Biochemist: This site on a Burkholderiaceae multi-sensor hybrid histidine kinase, possibly just one domain of it, mixes greasy side chains with acidic groups and exposed loop backbone. How does a nanobody cover the nonpolar parts while satisfying the polar ones?

The target sequence is MKTVLLVDDDPATIEAWTICMQEADCDVLCAYDGNAALALLAEHSVDIVVSDWMMPGLGGALLCQTMKNDNSLARIPFLMISGHPHPPAFVSYDGYLQKPVDMETLLSAVNRLCAAKTRPLY

The starting nanobody is QVQLVESGGGLVQPGGSLRLSCAASRSLLDFDEAGWYRQAPGKERESVASHFIEEITGYADSVKGRFTISRDNAKNTVYLQMNSLKPEDTAVYYCTTADQKEKKFSWGQGTQVTVSS

Structure prediction before any mutation:
Amino acid sequence: MKTVLLVDDDPATIEAWTICMQEADCDVLCAYDGNAALALLAEHSVDIVVSDWMMPGLGGALLCQTMKNDNSLARIPFLMISGHPHPPAFVSYDGYLQKPVDMETLLSAVNRLCAAKTRPLY
Amino acid sequence: QVQLVESGGGLVQPGGSLRLSCAASRSLLDFDEAGWYRQAPGKERESVASHFIEEITGYADSVKGRFTISRDNAKNTVYLQMNSLKPEDTAVYYCTTADQKEKKFSWGQGTQVTVSS
């Protein structure tokens, strides 16, 4: 069972994506900004972060770079989502989706990124 | 709203230098990020450099070591110093700002940089 950390300052988006992930048999953690996300990452084992780019406080770009600069967090896949087509190039996200994102596209990206981390040999 | 006006583009030989300037109509301290994007003919827009309000900067791999982003908050101006220019750097360069609270990403009109002998 995958643990997904959803990071977005919009409660409606968090609620919609939580339902989507739970229907796909994922455990969900939620944060409403990048600092709250870092606090959860310090306390929980997370398989993937799905984060908005633009959020008040610590945004998705700096959240991603903070994770990648921390050896204990660097291997966690980061899927960035935004209403803008081109995030900052220096950000080492593992995937990027432009809003609006439908449920099937989101789940496909999550599954792909998690599989790339730990590919089964069957 | 913010208006962004770029200047300093032009024609330069390979190995040369240019300094781009971007004047903002509001305080740069109102934004979480200021940056530069470019678009070459037939290619998608790509980020070149970003400057965050906390003095954190970042660069695309293709320009690291050659380009330097800076800003002067007193002049509300963002700069891109471009050294060791290559033909591959030929593009329209756009100044950008991001307001993460309002979720607003703003673009200038662009300035042409052409690197050719």
């Amino acid at each position: 069972m995958k643990t997904v950390l959803l990071v977005d300052d919009d409660p409606a988006t968090i609620e919609a994506w939580t339902i989507c992930m739970q229907e796909a048999d994922c455990d969900v953690l939620c944060a409403y900004d990048g600092n709250a996300a870092l606090a959860l990452l310090a306390e929980h084992s997370v398989d993937i972060v799905v984060s908005d780019w633009m959020m008040p406080g610590l945004g998705g770009a700096l959240l991603c770079q903070t994770m990648k600069n921390d050896n204990s967090l660097a291997r966690i896949p980061f899927l960035m989502i935004s209403g803008h087509p081109h995030p900052p190039a220096f950000v080492s996200y593992d995937g990027y989706l432009q809003k609006p994102v439908d449920m099937e596209t989101l789940l496909s990206a999550v599954n792909r990124l998690c599989a790339a981390k730990t590919r089964p040999l069957y | 709203q913010v208006q962004l006006v770029e200047s300093g583009g032009g024609l330069v030989q390979p190995g040369g230098s240019l300094r781009l300037s971007c004047a903002a109509s509001r305080s740069l301290l109102d934004f979480d990020e200021a940056g530069w994007y470019r678009q070459a003919p037939g290619k998608e827009r790509e980020s070149v450099a970003s400057h965050f309000i906390e003095e954190i900067t970042g660069y695309a791999d293709s320009v690291k070591g050659r380009f330097t982003i800076s800003r002067d908050n007193a002049k509300n101006t963002v700069y891109l110093q471009m050294n060791s220019l290559k033909p591959e750097d030929t593009a329209v360069y756009y100044c950008t700002t991001a307001d993460q609270k309002e979720k607003k990403f703003s673009w200038g009109q662009g300035t042409q940089v052409t690197v050719s002998s």

Structural biologist: All structures and binding changes here are computed by a model, not measured. Numbering is sequential along each chain, with no antibody scheme. Initially, the binder's framework meets target H86, P88 and A89, its CDR2 covers L62 and F90, and its CDR3 reaches W53 and the acidic D9 and D52.

Biochemist: Does A98S, in the binder's CDR3, weaken binding?

Structural biologist: No, predicted binding looks unaffected. Alanine and serine both just graze target M54, so the hydroxyl adds nothing evident. We keep alanine.

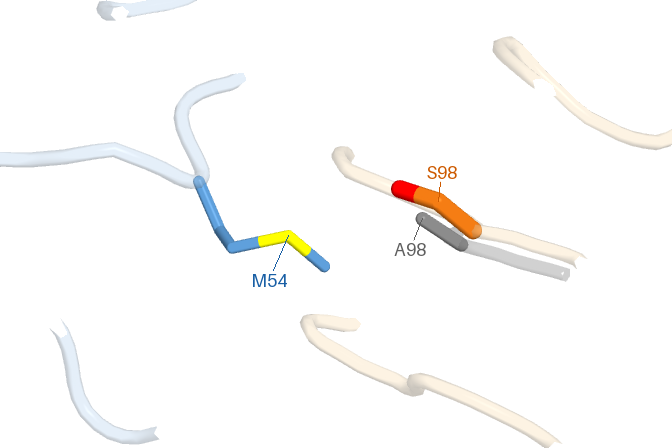
A98S beside target M54, with the old side chain gray, the new one orange and the target blue. These views use one predicted model apiece and draw its polar contacts as dashes; the discussion ignores those that don't recur across predictions.

Biochemist: If A98G were the only difference, would binding remain the same?

Structural biologist: No, it is predicted to decrease, and the model can no longer place the binder reliably. The lost touch on target M54 is faint, so glycine may instead make the loop too flexible.

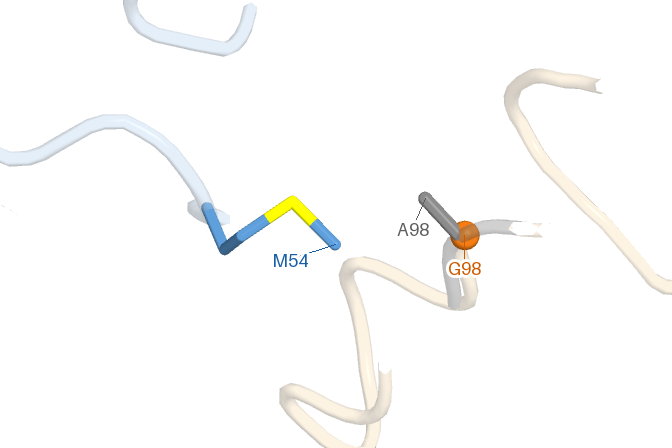
A98G with target M54.

Biochemist: Weaker or stronger: the binder with D99R?

Structural biologist: Weaker, by prediction, with an uncertain binding position. This CDR3 aspartate only brushes target M54, which doesn't explain the cost of reversing its charge.

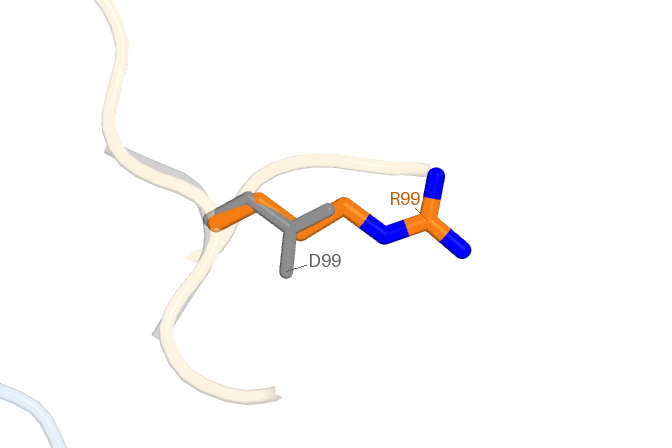
D99R, with no target residue close enough to draw.

Biochemist: Tell me whether K101R, also in CDR3, affects binding.

Structural biologist: It seems to: predicted binding improves. Both side chains are positive and barely reach target P56, so the contacts offer no clear reason. This variant becomes the working design.

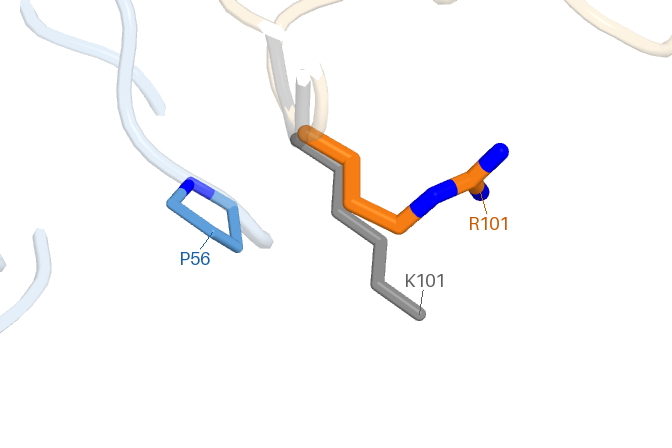
K101R with target P56.

Biochemist: Is F52L+G58Y, in CDR2, something I'd regret ordering?

Structural biologist: Probably; predicted binding gets much worse, and no dependable arrangement emerges. Binder F52 lies against target A61, L62 and F90, while binder G58 skims F90. Leucine may cover too little, or tyrosine may crowd the interface, but this pair can't separate those possibilities.

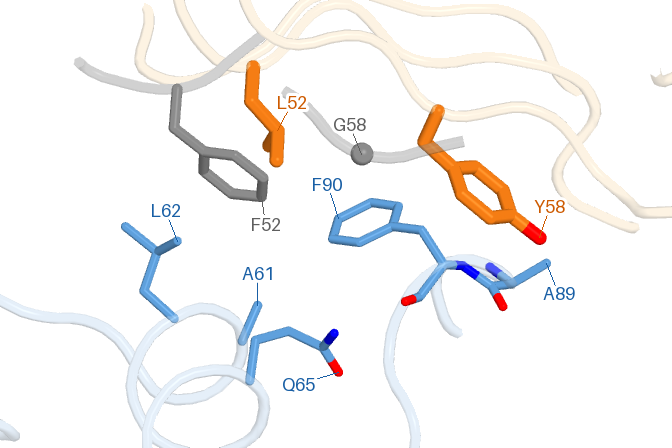
F52L+G58Y with target A61, L62, Q65, A89 and F90.

Biochemist: Does S50V weaken binding?

Structural biologist: Yes, the model says it does. This CDR2 serine rests against target F90. Valine might seem a natural partner for an aromatic ring, yet the complex becomes uncertain, perhaps because a branched side chain doesn't fit.

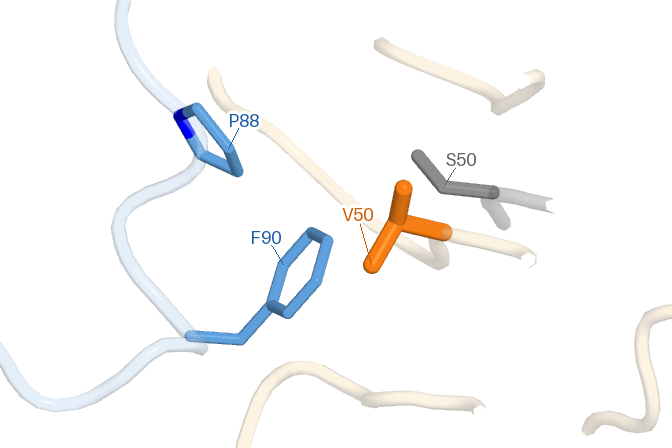
S50V with target P88 and F90.

Biochemist: If E33I+F105L were the only change to the working design, would binding remain the same?

Structural biologist: No, it is expected to decrease, with no reliable placement. E33 in CDR1 lightly touches target W53 and P88, and F105 in CDR3 packs against W53 and H84. The pair removes a charge and an aromatic ring together, so I can't assign blame.

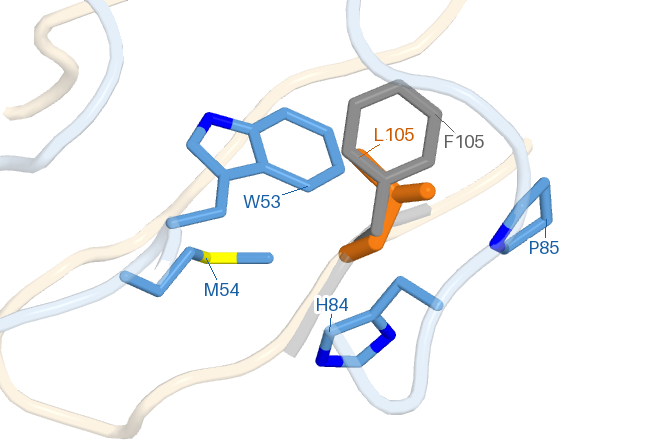
The F105L mutation with target W53, M54, H84 and P85.

Biochemist: Weaker or stronger: the binder with S50A?

Structural biologist: Predicted to be weaker, and again hard to position. Alanine is smaller than serine, so crowding against target F90 can't be the whole story. The hydroxyl may matter, though it makes no evident hydrogen bond to the target.

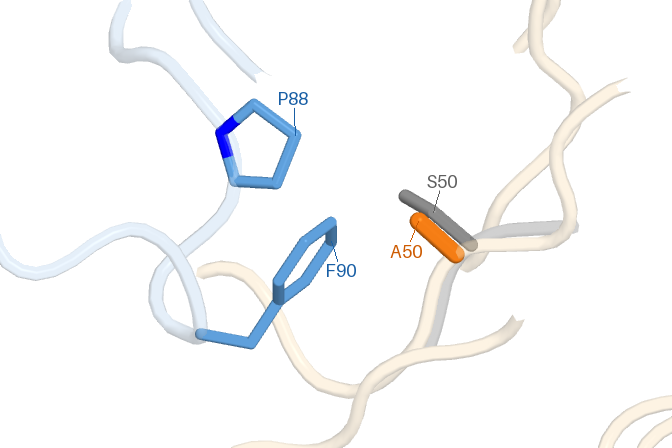
S50A with target P88 and F90.

Biochemist: Tell me whether the binder's G58P affects binding.

Structural biologist: It seems to: predicted binding weakens sharply, leaving no trustworthy complex. Glycine hardly touches target F90, but proline restricts the backbone and removes its amide hydrogen, which could distort CDR2.

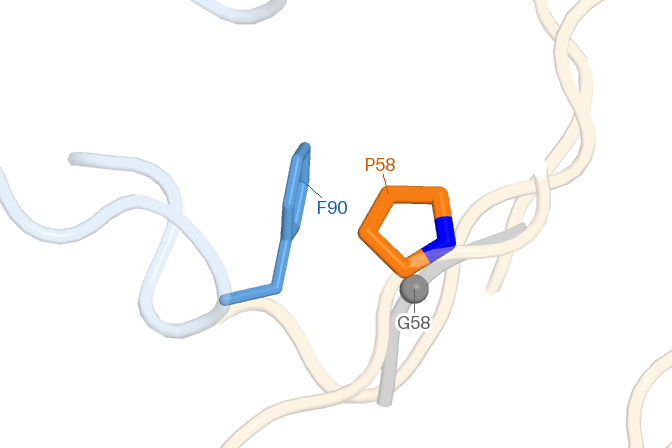
G58P with target F90.

Biochemist: Is S50T something I'd regret ordering?

Structural biologist: Probably; predicted binding gets worse, and the binder's position is doubtful. Threonine keeps the hydroxyl but adds a methyl. Taken with valine and alanine, this suggests the spot beside target F90 needs serine's small size and its polarity together.

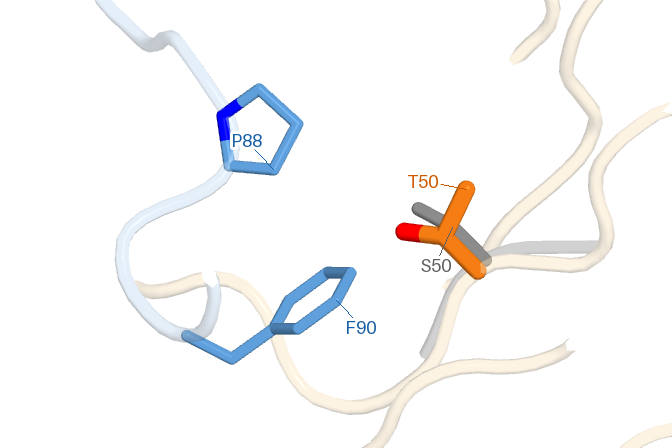
S50T with target P88 and F90.

Biochemist: Does F105N weaken binding?

Structural biologist: Yes, greatly, according to the model, which finds no convincing fit. A small polar amide is probably a poor replacement for the nonpolar surface that phenylalanine presents to target W53 and H84.

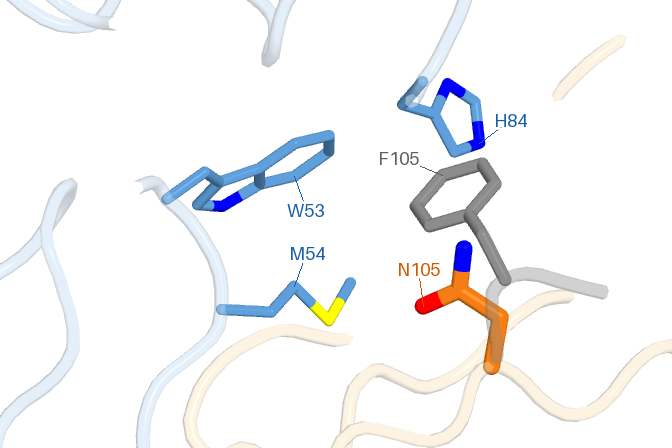
F105N with target W53, M54 and H84.

Biochemist: If Q100F+F105L were the only change, would binding remain the same?

Structural biologist: No, it is predicted to increase, and both mutations join the working design. Binder Q100 packs against target M54 and hydrogen-bonds to the backbone of M55 and G57. Phenylalanine gives up those bonds and lies against both methionines, whose flexible, nonpolar side chains suit an aromatic ring. L105 contacts target M54 and H84, where F105 meets W53 and H84.

Elsewhere, binder I56 gains contact with target L62, and binder K103 gains packing and a backbone hydrogen bond at M54. Neither mutation appears alone, so the credit belongs to the pair. Evidently position 105 can do without a ring in this setting.

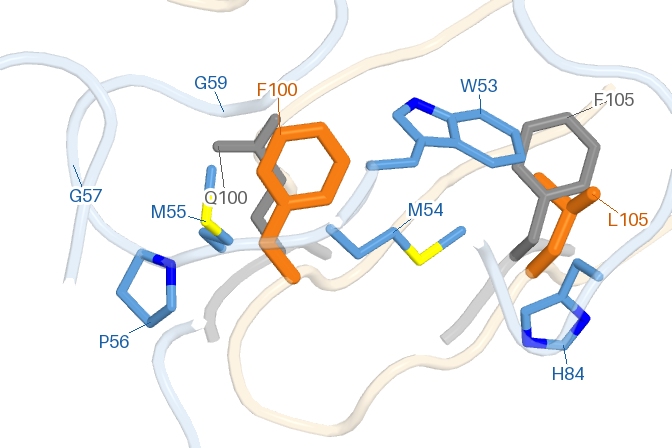
Q100F+F105L with target W53, M54, M55, P56, G57 and H84.

Biochemist: Weaker or stronger: the binder with G58S?

Structural biologist: Stronger in the prediction, so serine is carried forward. Where glycine only skims target F90, serine packs against it and hydrogen-bonds to target Q65. A small polar group seems well matched to an amide beside a ring.

The surroundings shift too. Binder E33 gains a hydrogen bond to target W53, binder I53 reaches L62, and binder S47 trades packing on A89 for F90. Meanwhile, binder F52 leaves F90, and binder R45 loses its backbone hydrogen bond to H86.

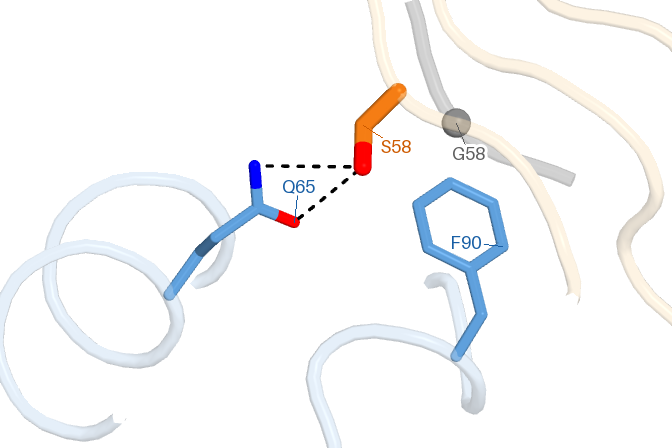
G58S with target Q65 and F90.

Biochemist: Tell me whether I53T, in CDR2, affects binding.

Structural biologist: It seems to: computed binding weakens. Isoleucine sits against target L62, which the shorter, more polar threonine scarcely reaches. Binder F100 picks up target G59, but apparently that doesn't repay the lost hydrophobic contact.

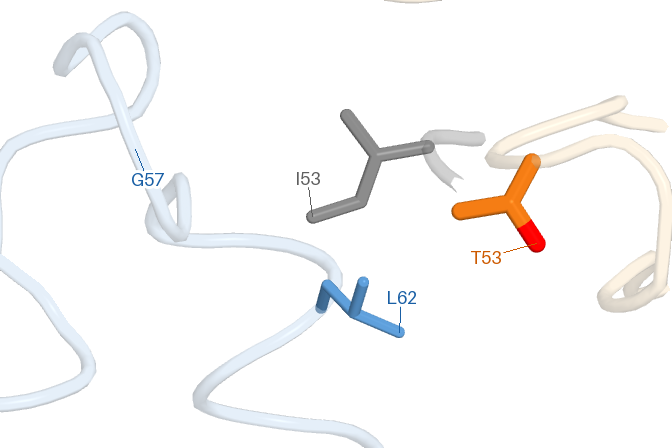
I53T with target G57 and L62.

Biochemist: Is E55G something I'd regret ordering?

Structural biologist: Probably; predicted binding gets far worse, although neither residue at this CDR2 position has a steady target contact. Binder I53 loses target L62, and binder S47 loses its hydrogen bond to the A89 backbone, while R45 regains its bond to H86. I infer that glycine loosens the loop that positions other side chains.

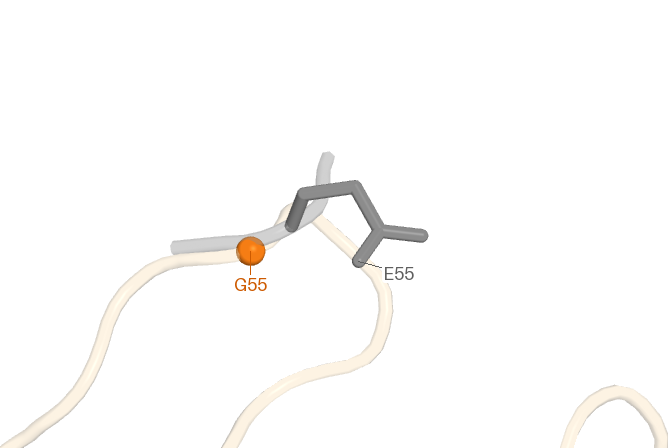
E55G, with no target residue close enough to draw.

Biochemist: Does the binder's Y59Q weaken binding?

Structural biologist: No, it is predicted to strengthen it, and the working design takes it on. Tyrosine and glutamine both sit at the edge of CDR2 with minimal contact to target F90, so the gain is unexplained.

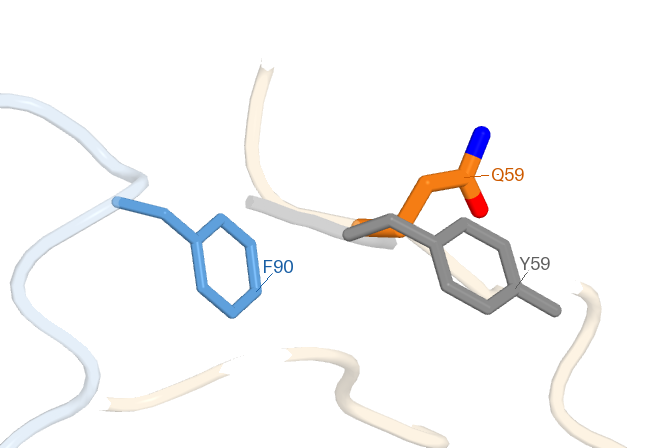
Y59Q with target F90.

Biochemist: If the reversion S58G were the only difference now, would binding remain the same?

Structural biologist: No, it is predicted to fall steeply, so serine stays. The hydrogen bond to target Q65 disappears, and packing against F90 fades to a graze. The surrounding shifts reverse as well, including the binder's E33 bond to target W53 and its I53 contact with L62. That supports the idea that serine helps seat the wider interface.

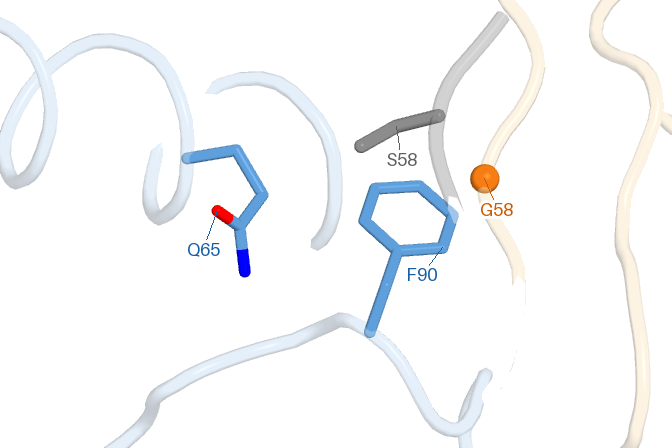
S58G with target Q65 and F90.

Biochemist: Which design comes out best overall?

Structural biologist: The one carrying G58S+Y59Q+Q100F+K101R+F105L. Its predicted binding is far better than the start's, though the modelled interface is only moderately confident.

Its sequence is QVQLVESGGGLVQPGGSLRLSCAASRSLLDFDEAGWYRQAPGKERESVASHFIEEITSQADSVKGRFTISRDNAKNTVYLQMNSLKPEDTAVYYCTTADFREKKLSWGQGTQVTVSS

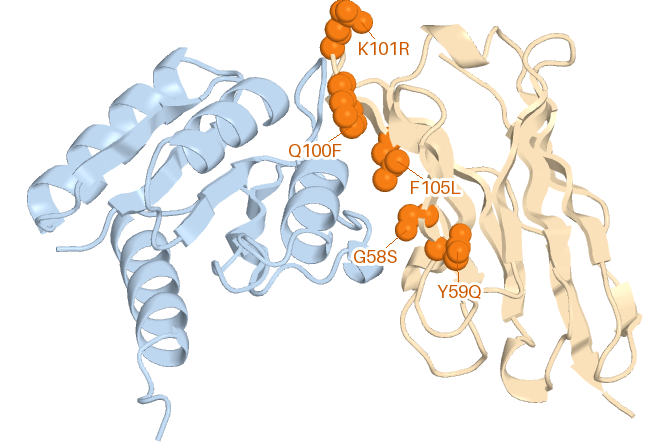
The whole final complex, with the target pale blue, the binder pale orange and side chains that differ from the start as orange spheres.

Biochemist: So what does this target want from a binder?

Structural biologist: The predictions favor hydrophobic cover in two places: binder F52, I53 and I56 around target L62, and binder F100 with L105 over target W53 through P56. Beside target F90, they favor serines at binder positions 50 and 58, the latter bonding to Q65. They also prefer R101 and Q59 in the binder, for unclear reasons.

The best model has polar anchors too, none tested individually. Binder K103 forms salt bridges with target D9 and D52, E33 bonds to W53, and framework Y37 and S47 bond to the target backbone at H86, A89 and F90.

On the binder, the predictions argue against glycine at 55, 58 or 98, proline at 58, arginine at 99, small polar replacements at 53 or 105, and alanine, valine or threonine at 50.